A nanobody against a bacterial AbiEii/AbiGii toxin family protein

One acidic side chain, an aspartate, stands out in the binding site on this target, a nucleotidyl transferase AbiEii/AbiGii toxin family protein from Bacteria. Much of the surface around it is greasy, with a lysine nearby. A binder here must cover the greasy patches while coping with both charges.

Target sequence: MIQLDEILQDIEATSDLLERGVKLAGAVSKVFADAGHELVVVGGSAVEIYTEGAYMSGDIDFCRRNLAPIPLRQAQDIMSLLGATGGPRSWKVAGLYIDLLGLLENESLAPCRTIDTPYGPVTVMPPELVLVERALSAFYPQVSQDARDVAQKMLVACISGCTPVDWEEIDRLASLPEFNIKDELALLKKETEDELKKNN

Starting nanobody, the first baseline: QVQLVETGGGLVQPGGSLRLSCTASGFSVSIFYMTWYRQAPGKQRELVAVIQPGDDSTNYTDSVRGRFTISRDNTKNMVYLQMNSLKPEDTAVYYCNVGDWISWGQGTQVTVSS

The two are predicted to dock like this:
Amino acid sequence: MIQLDEILQDIEATSDLLERGVKLAGAVSKVFADAGHELVVVGGSAVEIYTEGAYMSGDIDFCRRNLAPIPLRQAQDIMSLLGATGGPRSWKVAGLYIDLLGLLENESLAPCRTIDTPYGPVTVMPPELVLVERALSAFYPQVSQDARDVAQKMLVACISGCTPVDWEEIDRLASLPEFNIKDELALLKKETEDELKKNN
Amino acid sequence: QVQLVETGGGLVQPGGSLRLSCTASGFSVSIFYMTWYRQAPGKQRELVAVIQPGDDSTNYTDSVRGRFTISRDNTKNMVYLQMNSLKPEDTAVYYCNVGDWISWGQGTQVTVSS
């Protein structure tokens, strides 16, 4: 079977940043799963995956799904096997940056998605929740054109069907008190639909 | 450097017992699930037994369930496979593995023959 050292060498030799990031996410997820810890890709990395690289993240962000926290010493031992430097939250591995965040607070009724990678499956935050979080960032605490551009890229993926989503679940999430972004998201969706029509 | 070394193989008559040992270095056996595999001549490797991190729960392939026992000693950084009621079809090279692909040992031969 494949050896971890060979996997890390392949990742470091991969010049395409999306491909390298996907391979690394697979390897990291697999090694933590081998230790009994299920990780989930969140944040900008989830956008990068769902947009197939139309948005490029600088980091790979993971949350854990298991309620029990990963002991700091164990996380350091695991990351050391991966050749990582830094910690305890932020690491450099194979020329990329990884954040190990806290527990995934999954409020979505839609399931996490799984993608296949050469080095194992990767669990990704529900795209419905990703979209709502990105829409929130576009408007609060203040309007951000950079965050708006990211949210629109995610919307393109959802509207086009590249990333199938449950729009009723998106509406539910957008209405929750911690997001409360339903009207703003509807406006952004309409703008995105209008832009897609102009470019057809 | 991650290394796994299997010992304890040998020739045994049917119905006999052997205890295989796997000595690990470069990591703690308590962190990952640890696995025994075997490969008979002309066959693909098959999973034999697994022990999980944390609660040390175990699972076995059907053909060895009730006869083989996997265990670990975190103090010595070792994993064991106690093999009882051995049968000729248990003849194989037995390999210790950490996780699924982190590292493999070189194996130890078990031969069950009358």

Residues are counted straight along each chain as shown, not by an antibody numbering scheme. Both the complexes and the verdicts on them are computed; nothing here was measured in a laboratory.

The aspartate is the target's Asp34. In the starting model, the binder's first loop (CDR1) lies against it: Tyr33 hydrogen-bonds to it, while Phe32 and Ile31 cover greasy side chains nearby. In the third loop (CDR3), Trp101 sits on the target's Leu4, Ile7, Lys30 and Val31. Pro53, in the second loop (CDR2), rests on the target's Ala35. Each candidate below changes the current baseline, and replaces it only if it ranks better.

What happens with the mutation phenylalanine 32 to proline in CDR1? Phe32 lies across the target's Val31, Asp34, Ala35, Ile78 and Leu81. The candidate ranks worse, so the baseline stands. The model finds no settled position for the proline. Probably the small ring cannot replace the broad greasy cover of an aromatic one.

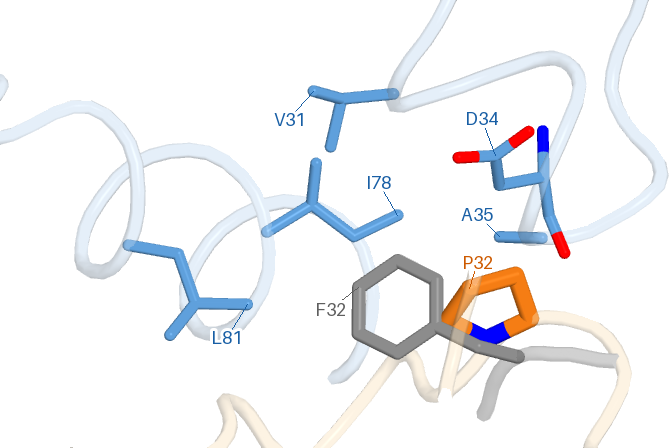
Phenylalanine 32 to proline, old side chain gray and new one orange, laid onto the earlier pose, with target residues Val31, Asp34, Ala35, Ile78 and Leu81 in blue. In every panel, a dashed line is a polar contact in that particular model; the text follows the consensus of the predictions, so the two can differ.

Can CDR3 tolerate isoleucine 102 to valine? Ile102 only grazes the target's Gln3, Leu4 and Asp34. Even so, the candidate scores below the baseline, which is kept. Valine's placement is uncertain, so there are no new contacts to read. The lost bulk is small, but it may matter in a tight spot.

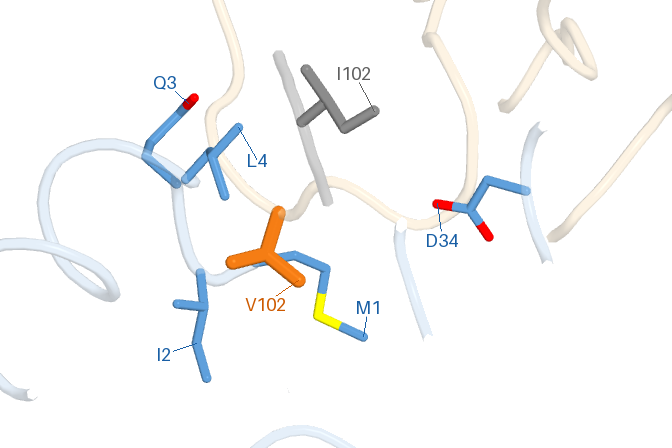
Isoleucine 102 to valine, laid onto the earlier pose, near target residues Met1, Ile2, Gln3, Leu4 and Asp34.

What does glycine 99 to glutamate do, also in CDR3? Gly99 has only a light touch on the target's Asp34. Predicted affinity is lower, and the baseline is unchanged. The glutamate has no reliable pose, but a second negative charge near Asp34 would likely be repelled.

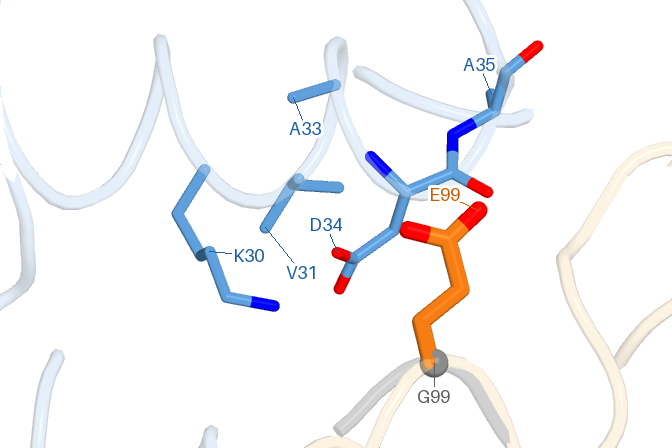
Glycine 99 to glutamate, laid onto the earlier pose, near target residues Lys30, Val31, Ala33, Asp34 and Ala35.

Back at CDR1, how does phenylalanine 32 to serine fare? The aromatic ring again starts out against Val31, Asp34, Ala35, Ile78 and Leu81 of the target. The mutation is predicted to impair binding and is dropped. Serine's position is not resolved with confidence. It is small and polar, which probably suits this greasy surface poorly.

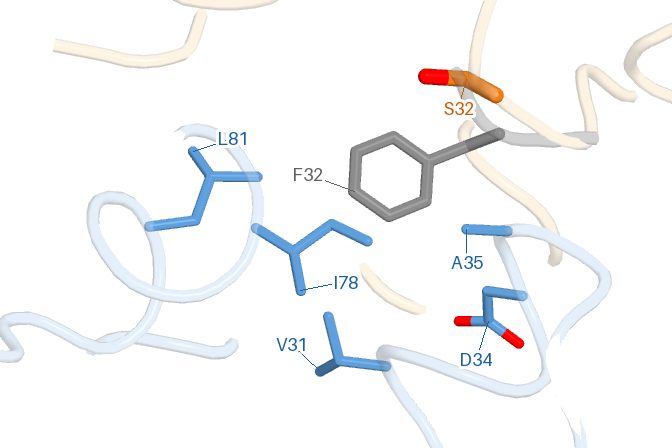
Phenylalanine 32 to serine, laid onto the earlier pose, with target residues Val31, Asp34, Ala35, Ile78 and Leu81.

Is there room in CDR3 for serine 103 to arginine? Ser103 just brushes the target's Gln3. By the model, this candidate is less likely to bind, and the baseline remains. The arginine cannot be placed reliably; its length may simply crowd a close-fitting spot.

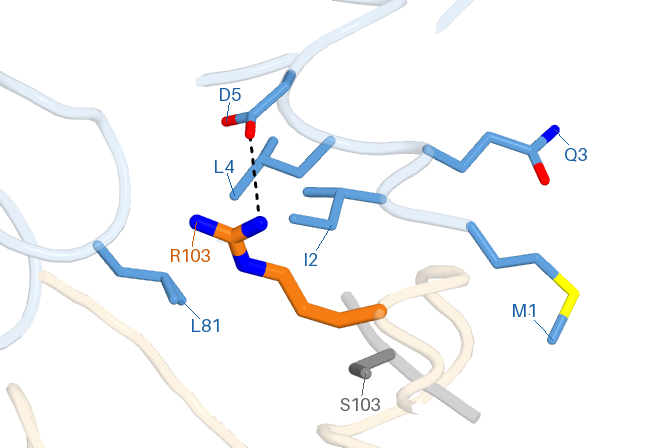
Serine 103 to arginine, near target residues Met1, Ile2, Gln3, Leu4, Asp5 and Leu81.

What if the CDR1 mutation is tyrosine 33 to phenylalanine, which removes one hydroxyl? Tyr33 packs against the target's Asp34 and hydrogen-bonds to it, with a further bond between the two backbones. The candidate ranks better and becomes the new baseline. Phe33 keeps the packing and the backbone pairing but loses the other hydrogen bond, and elsewhere the binder's Ile31 loses its contact with the target's Ile78. The contacts therefore don't explain the gain; perhaps the hydroxyl costs more to bury than its bond repays.

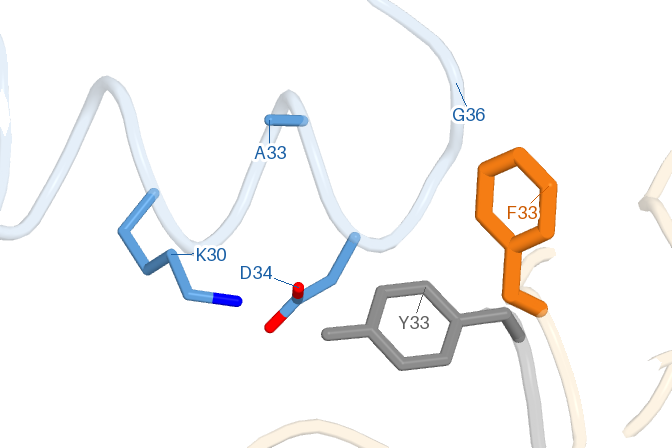
Tyrosine 33 to phenylalanine, beside target residues Lys30, Ala33, Asp34 and Gly36.

With Phe33 in place, what does tryptophan 101 to tyrosine do in CDR3? Trp101 now covers the target's Gln3, Leu4, Ile7, Ala27, Lys30, Val31 and Tyr119, and its backbone pairs with that of Leu4. The candidate scores above the baseline and takes its place. Tyr101 touches fewer residues (Ile2, Leu4, Ile7, Lys30 and Tyr119) and keeps the backbone pairing. It also gains a hydrogen bond from its side chain to the backbone of the target's Tyr119, which plausibly makes up for the smaller ring. The binder's Asp100 now packs against Lys30 as well.

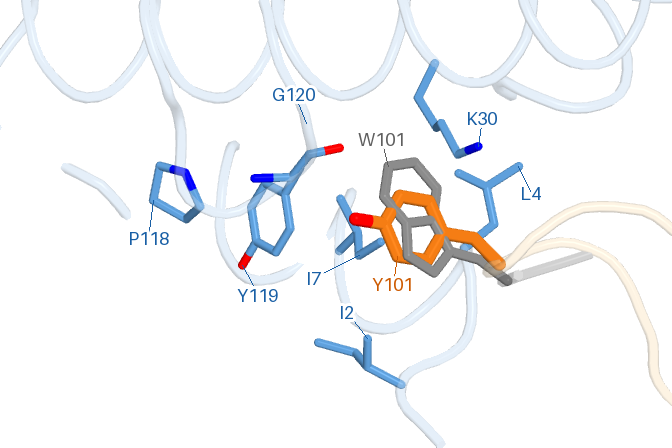
Tryptophan 101 to tyrosine, among target residues Ile2, Leu4, Ile7, Lys30, Pro118, Tyr119 and Gly120.

Next door, what follows from aspartate 100 to leucine? Asp100 packs on the target's Lys30 and forms a salt bridge with it. Predicted affinity is lower, so Asp100 stays. Leucine still packs on the lysine but, being uncharged, cannot form the salt bridge, and that is the likely reason.

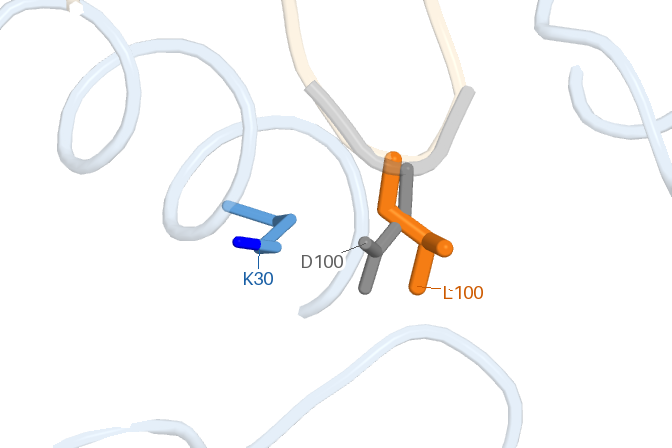
Aspartate 100 to leucine, facing the target's Lys30.

Would a longer greasy side chain help, with isoleucine 102 to methionine? Ile102 lightly touches Gln3, Val31, Asp34 and Leu81 of the target. The candidate ranks far worse, and the baseline holds. Methionine's pose is not trustworthy. Its longer, more flexible chain may not fit where the compact isoleucine does.

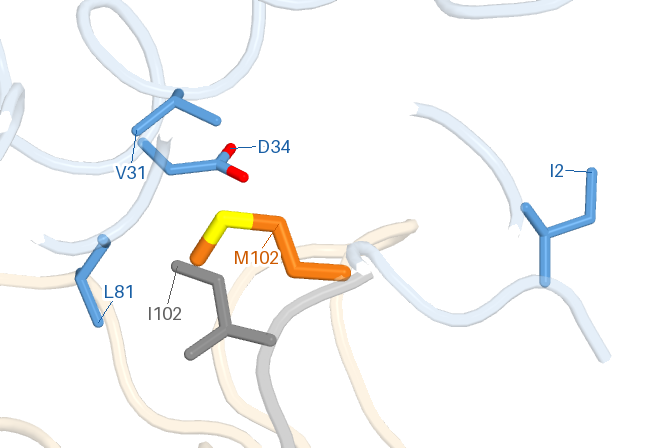
Isoleucine 102 to methionine, near target residues Ile2, Val31, Asp34 and Leu81.

What does phenylalanine 33 to tyrosine do, putting the hydroxyl back beside the new Tyr101? Phe33 packs on the target's Asp34 and pairs with it backbone to backbone. The candidate scores far below the baseline, and Phe33 is retained. Tyr33 keeps both contacts but shows no additional hydrogen bond to Asp34. The binder's Phe27 and Ile31 even gain greasy contacts, so the contact picture doesn't account for the drop. An unrepaid cost of burying the hydroxyl would fit both tests here.

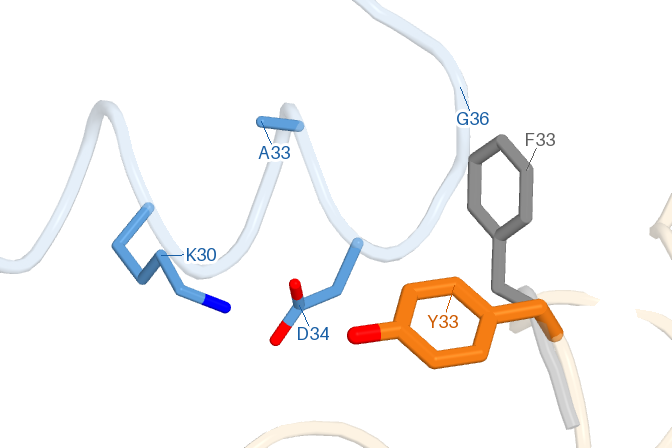
Phenylalanine 33 to tyrosine, beside target residues Lys30, Ala33, Asp34 and Gly36.

How does isoleucine 102 to threonine compare? The starting contacts are the same light ones, with Gln3, Val31, Asp34 and Leu81 of the target. This mutation is predicted to impair binding badly, and it is not adopted. Threonine has no dependable placement. It is smaller and more polar than isoleucine, which likely weakens the greasy fit.

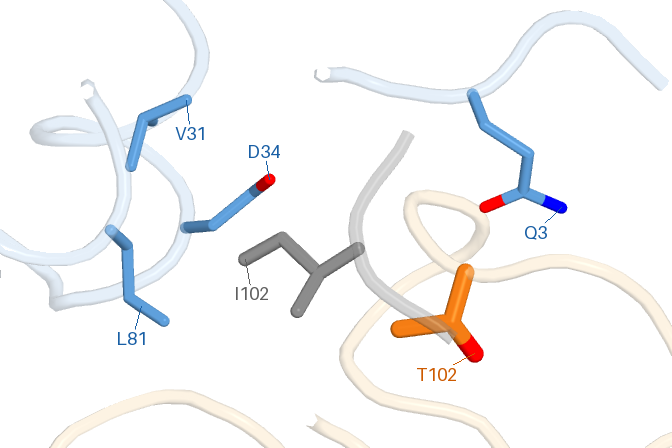
Isoleucine 102 to threonine, laid onto the earlier pose, near target residues Gln3, Val31, Asp34 and Leu81.

Could a positive charge near Asp34 pay off, through phenylalanine 32 to arginine? In this baseline Phe32 packs on the target's Asp34, Ala35 and Leu81. By the model, the candidate is much less likely to bind, and Phe32 stays. No credible arginine pose emerges. Any attraction to Asp34 apparently doesn't offset placing a charge among greasy neighbors.

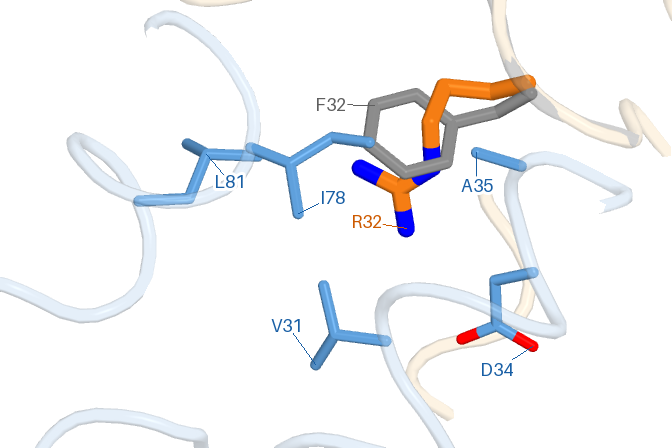
Phenylalanine 32 to arginine, laid onto the earlier pose, with target residues Val31, Asp34, Ala35, Ile78 and Leu81.

In CDR2, what does proline 53 to glycine change? Pro53 makes only slight contact with the target's Ala35 and Gly36. The candidate ranks better and is the new baseline. Gly53 itself has no steady contact with the target. Elsewhere the binder's Phe27 gains Leu81, Ile31 gains Ile78 and Phe32 gains Val31, while Tyr101 loses Ile2. Removing a bulky ring may let CDR1 settle more closely, though that is only an inference.

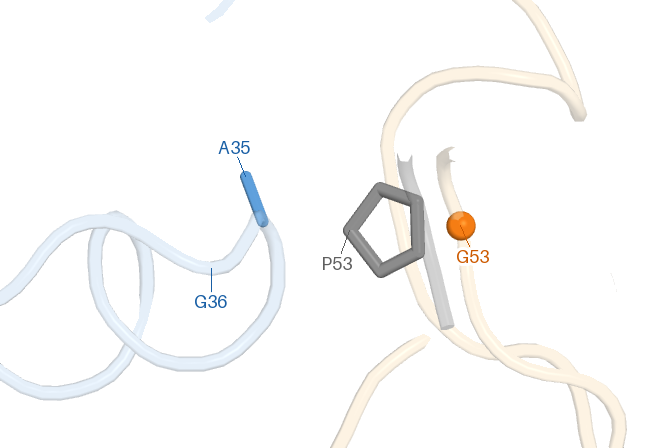
Proline 53 to glycine, near target residues Ala35 and Gly36.

Does serine 103 to asparagine suit CDR3, being a smaller step up than arginine? Ser103 still barely meets the target's Gln3. Predicted affinity is far lower, and serine is kept. Asparagine's position is unclear, but it too is larger than serine, so crowding remains a possible reason.

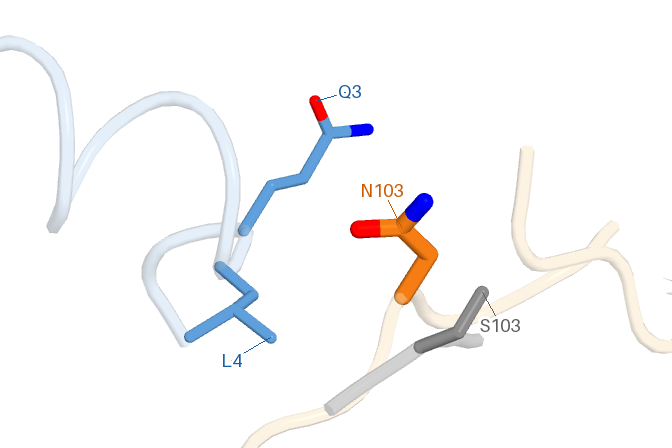
Serine 103 to asparagine, near target residues Gln3 and Leu4.

What does isoleucine 31 to serine do in CDR1? Ile31 packs on the target's Gln74 and Ile78. The candidate ranks far worse, leaving the baseline as it was. Serine has no firm pose, and it probably offers too little greasy surface to cover Ile78.

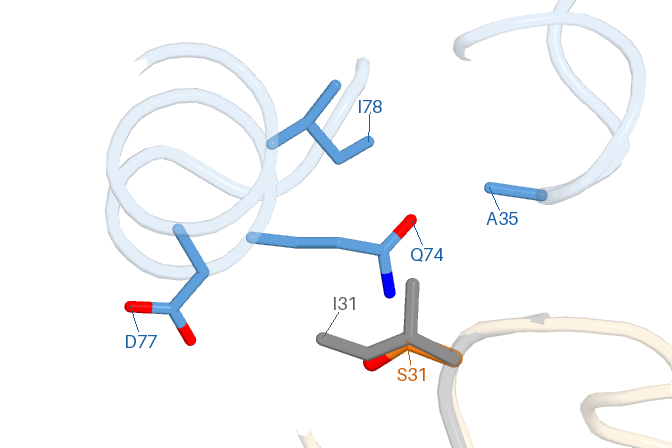
Isoleucine 31 to serine, laid onto the earlier pose, near target residues Ala35, Gln74, Asp77 and Ile78.

Is the hydroxyl at CDR3's tip needed, or will tyrosine 101 to phenylalanine do? Tyr101 packs on Leu4, Ile7, Lys30 and Tyr119 of the target, pairs with Leu4 through its backbone, and hydrogen-bonds through its side chain to the backbone of Tyr119. The candidate scores below the baseline, so tyrosine remains. Phe101 keeps the Leu4 pairing and gains Val31, but loses both contacts with Tyr119. The missing hydrogen bond is the likely reason.

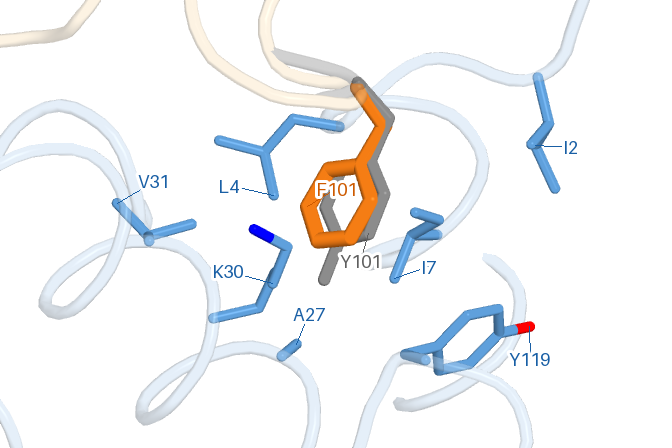
Tyrosine 101 to phenylalanine, among target residues Ile2, Leu4, Ile7, Ala27, Lys30, Val31 and Tyr119.

The best design overall carries three mutations: tyrosine 33 to phenylalanine, tryptophan 101 to tyrosine and proline 53 to glycine. It ranks far better than the starting nanobody, and its modelled interface is confident.

Final nanobody: QVQLVETGGGLVQPGGSLRLSCTASGFSVSIFFMTWYRQAPGKQRELVAVIQGGDDSTNYTDSVRGRFTISRDNTKNMVYLQMNSLKPEDTAVYYCNVGDYISWGQGTQVTVSS

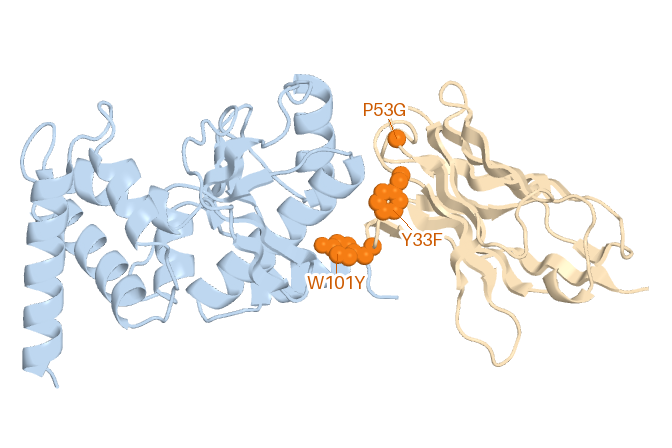
The whole final complex, target pale blue and binder pale orange, with the side chains that differ from the start as orange spheres.

What does this target want from a binder? The predictions favor greasy side chains in CDR1: an aromatic at 32 over Val31, Ala35, Ile78 and Leu81, and isoleucine at 31 against Ile78. Proline, serine and arginine all fail at 32, as does serine at 31. At 33, phenylalanine beats tyrosine in both directions, although the contacts don't show why.

In CDR3, position 101 favors a ring with a hydroxyl: tyrosine outranks both tryptophan and phenylalanine, and it alone bonds to the backbone of Tyr119. Position 100 favors a negative charge to meet Lys30. Position 102 favors isoleucine over valine, methionine and threonine, and 103 favors small serine over arginine and asparagine. In CDR2, glycine at 53 is preferred to proline.

Things to avoid, then, are polar or charged replacements on the greasy CDR1 face, extra bulk at 103, and probably added negative charge at 99, near Asp34, where glutamate is the only change tried. Light contact is no proof that a position is free to change: 102 and 103 barely touch the target in the baselines tested, yet every mutation there ranks worse.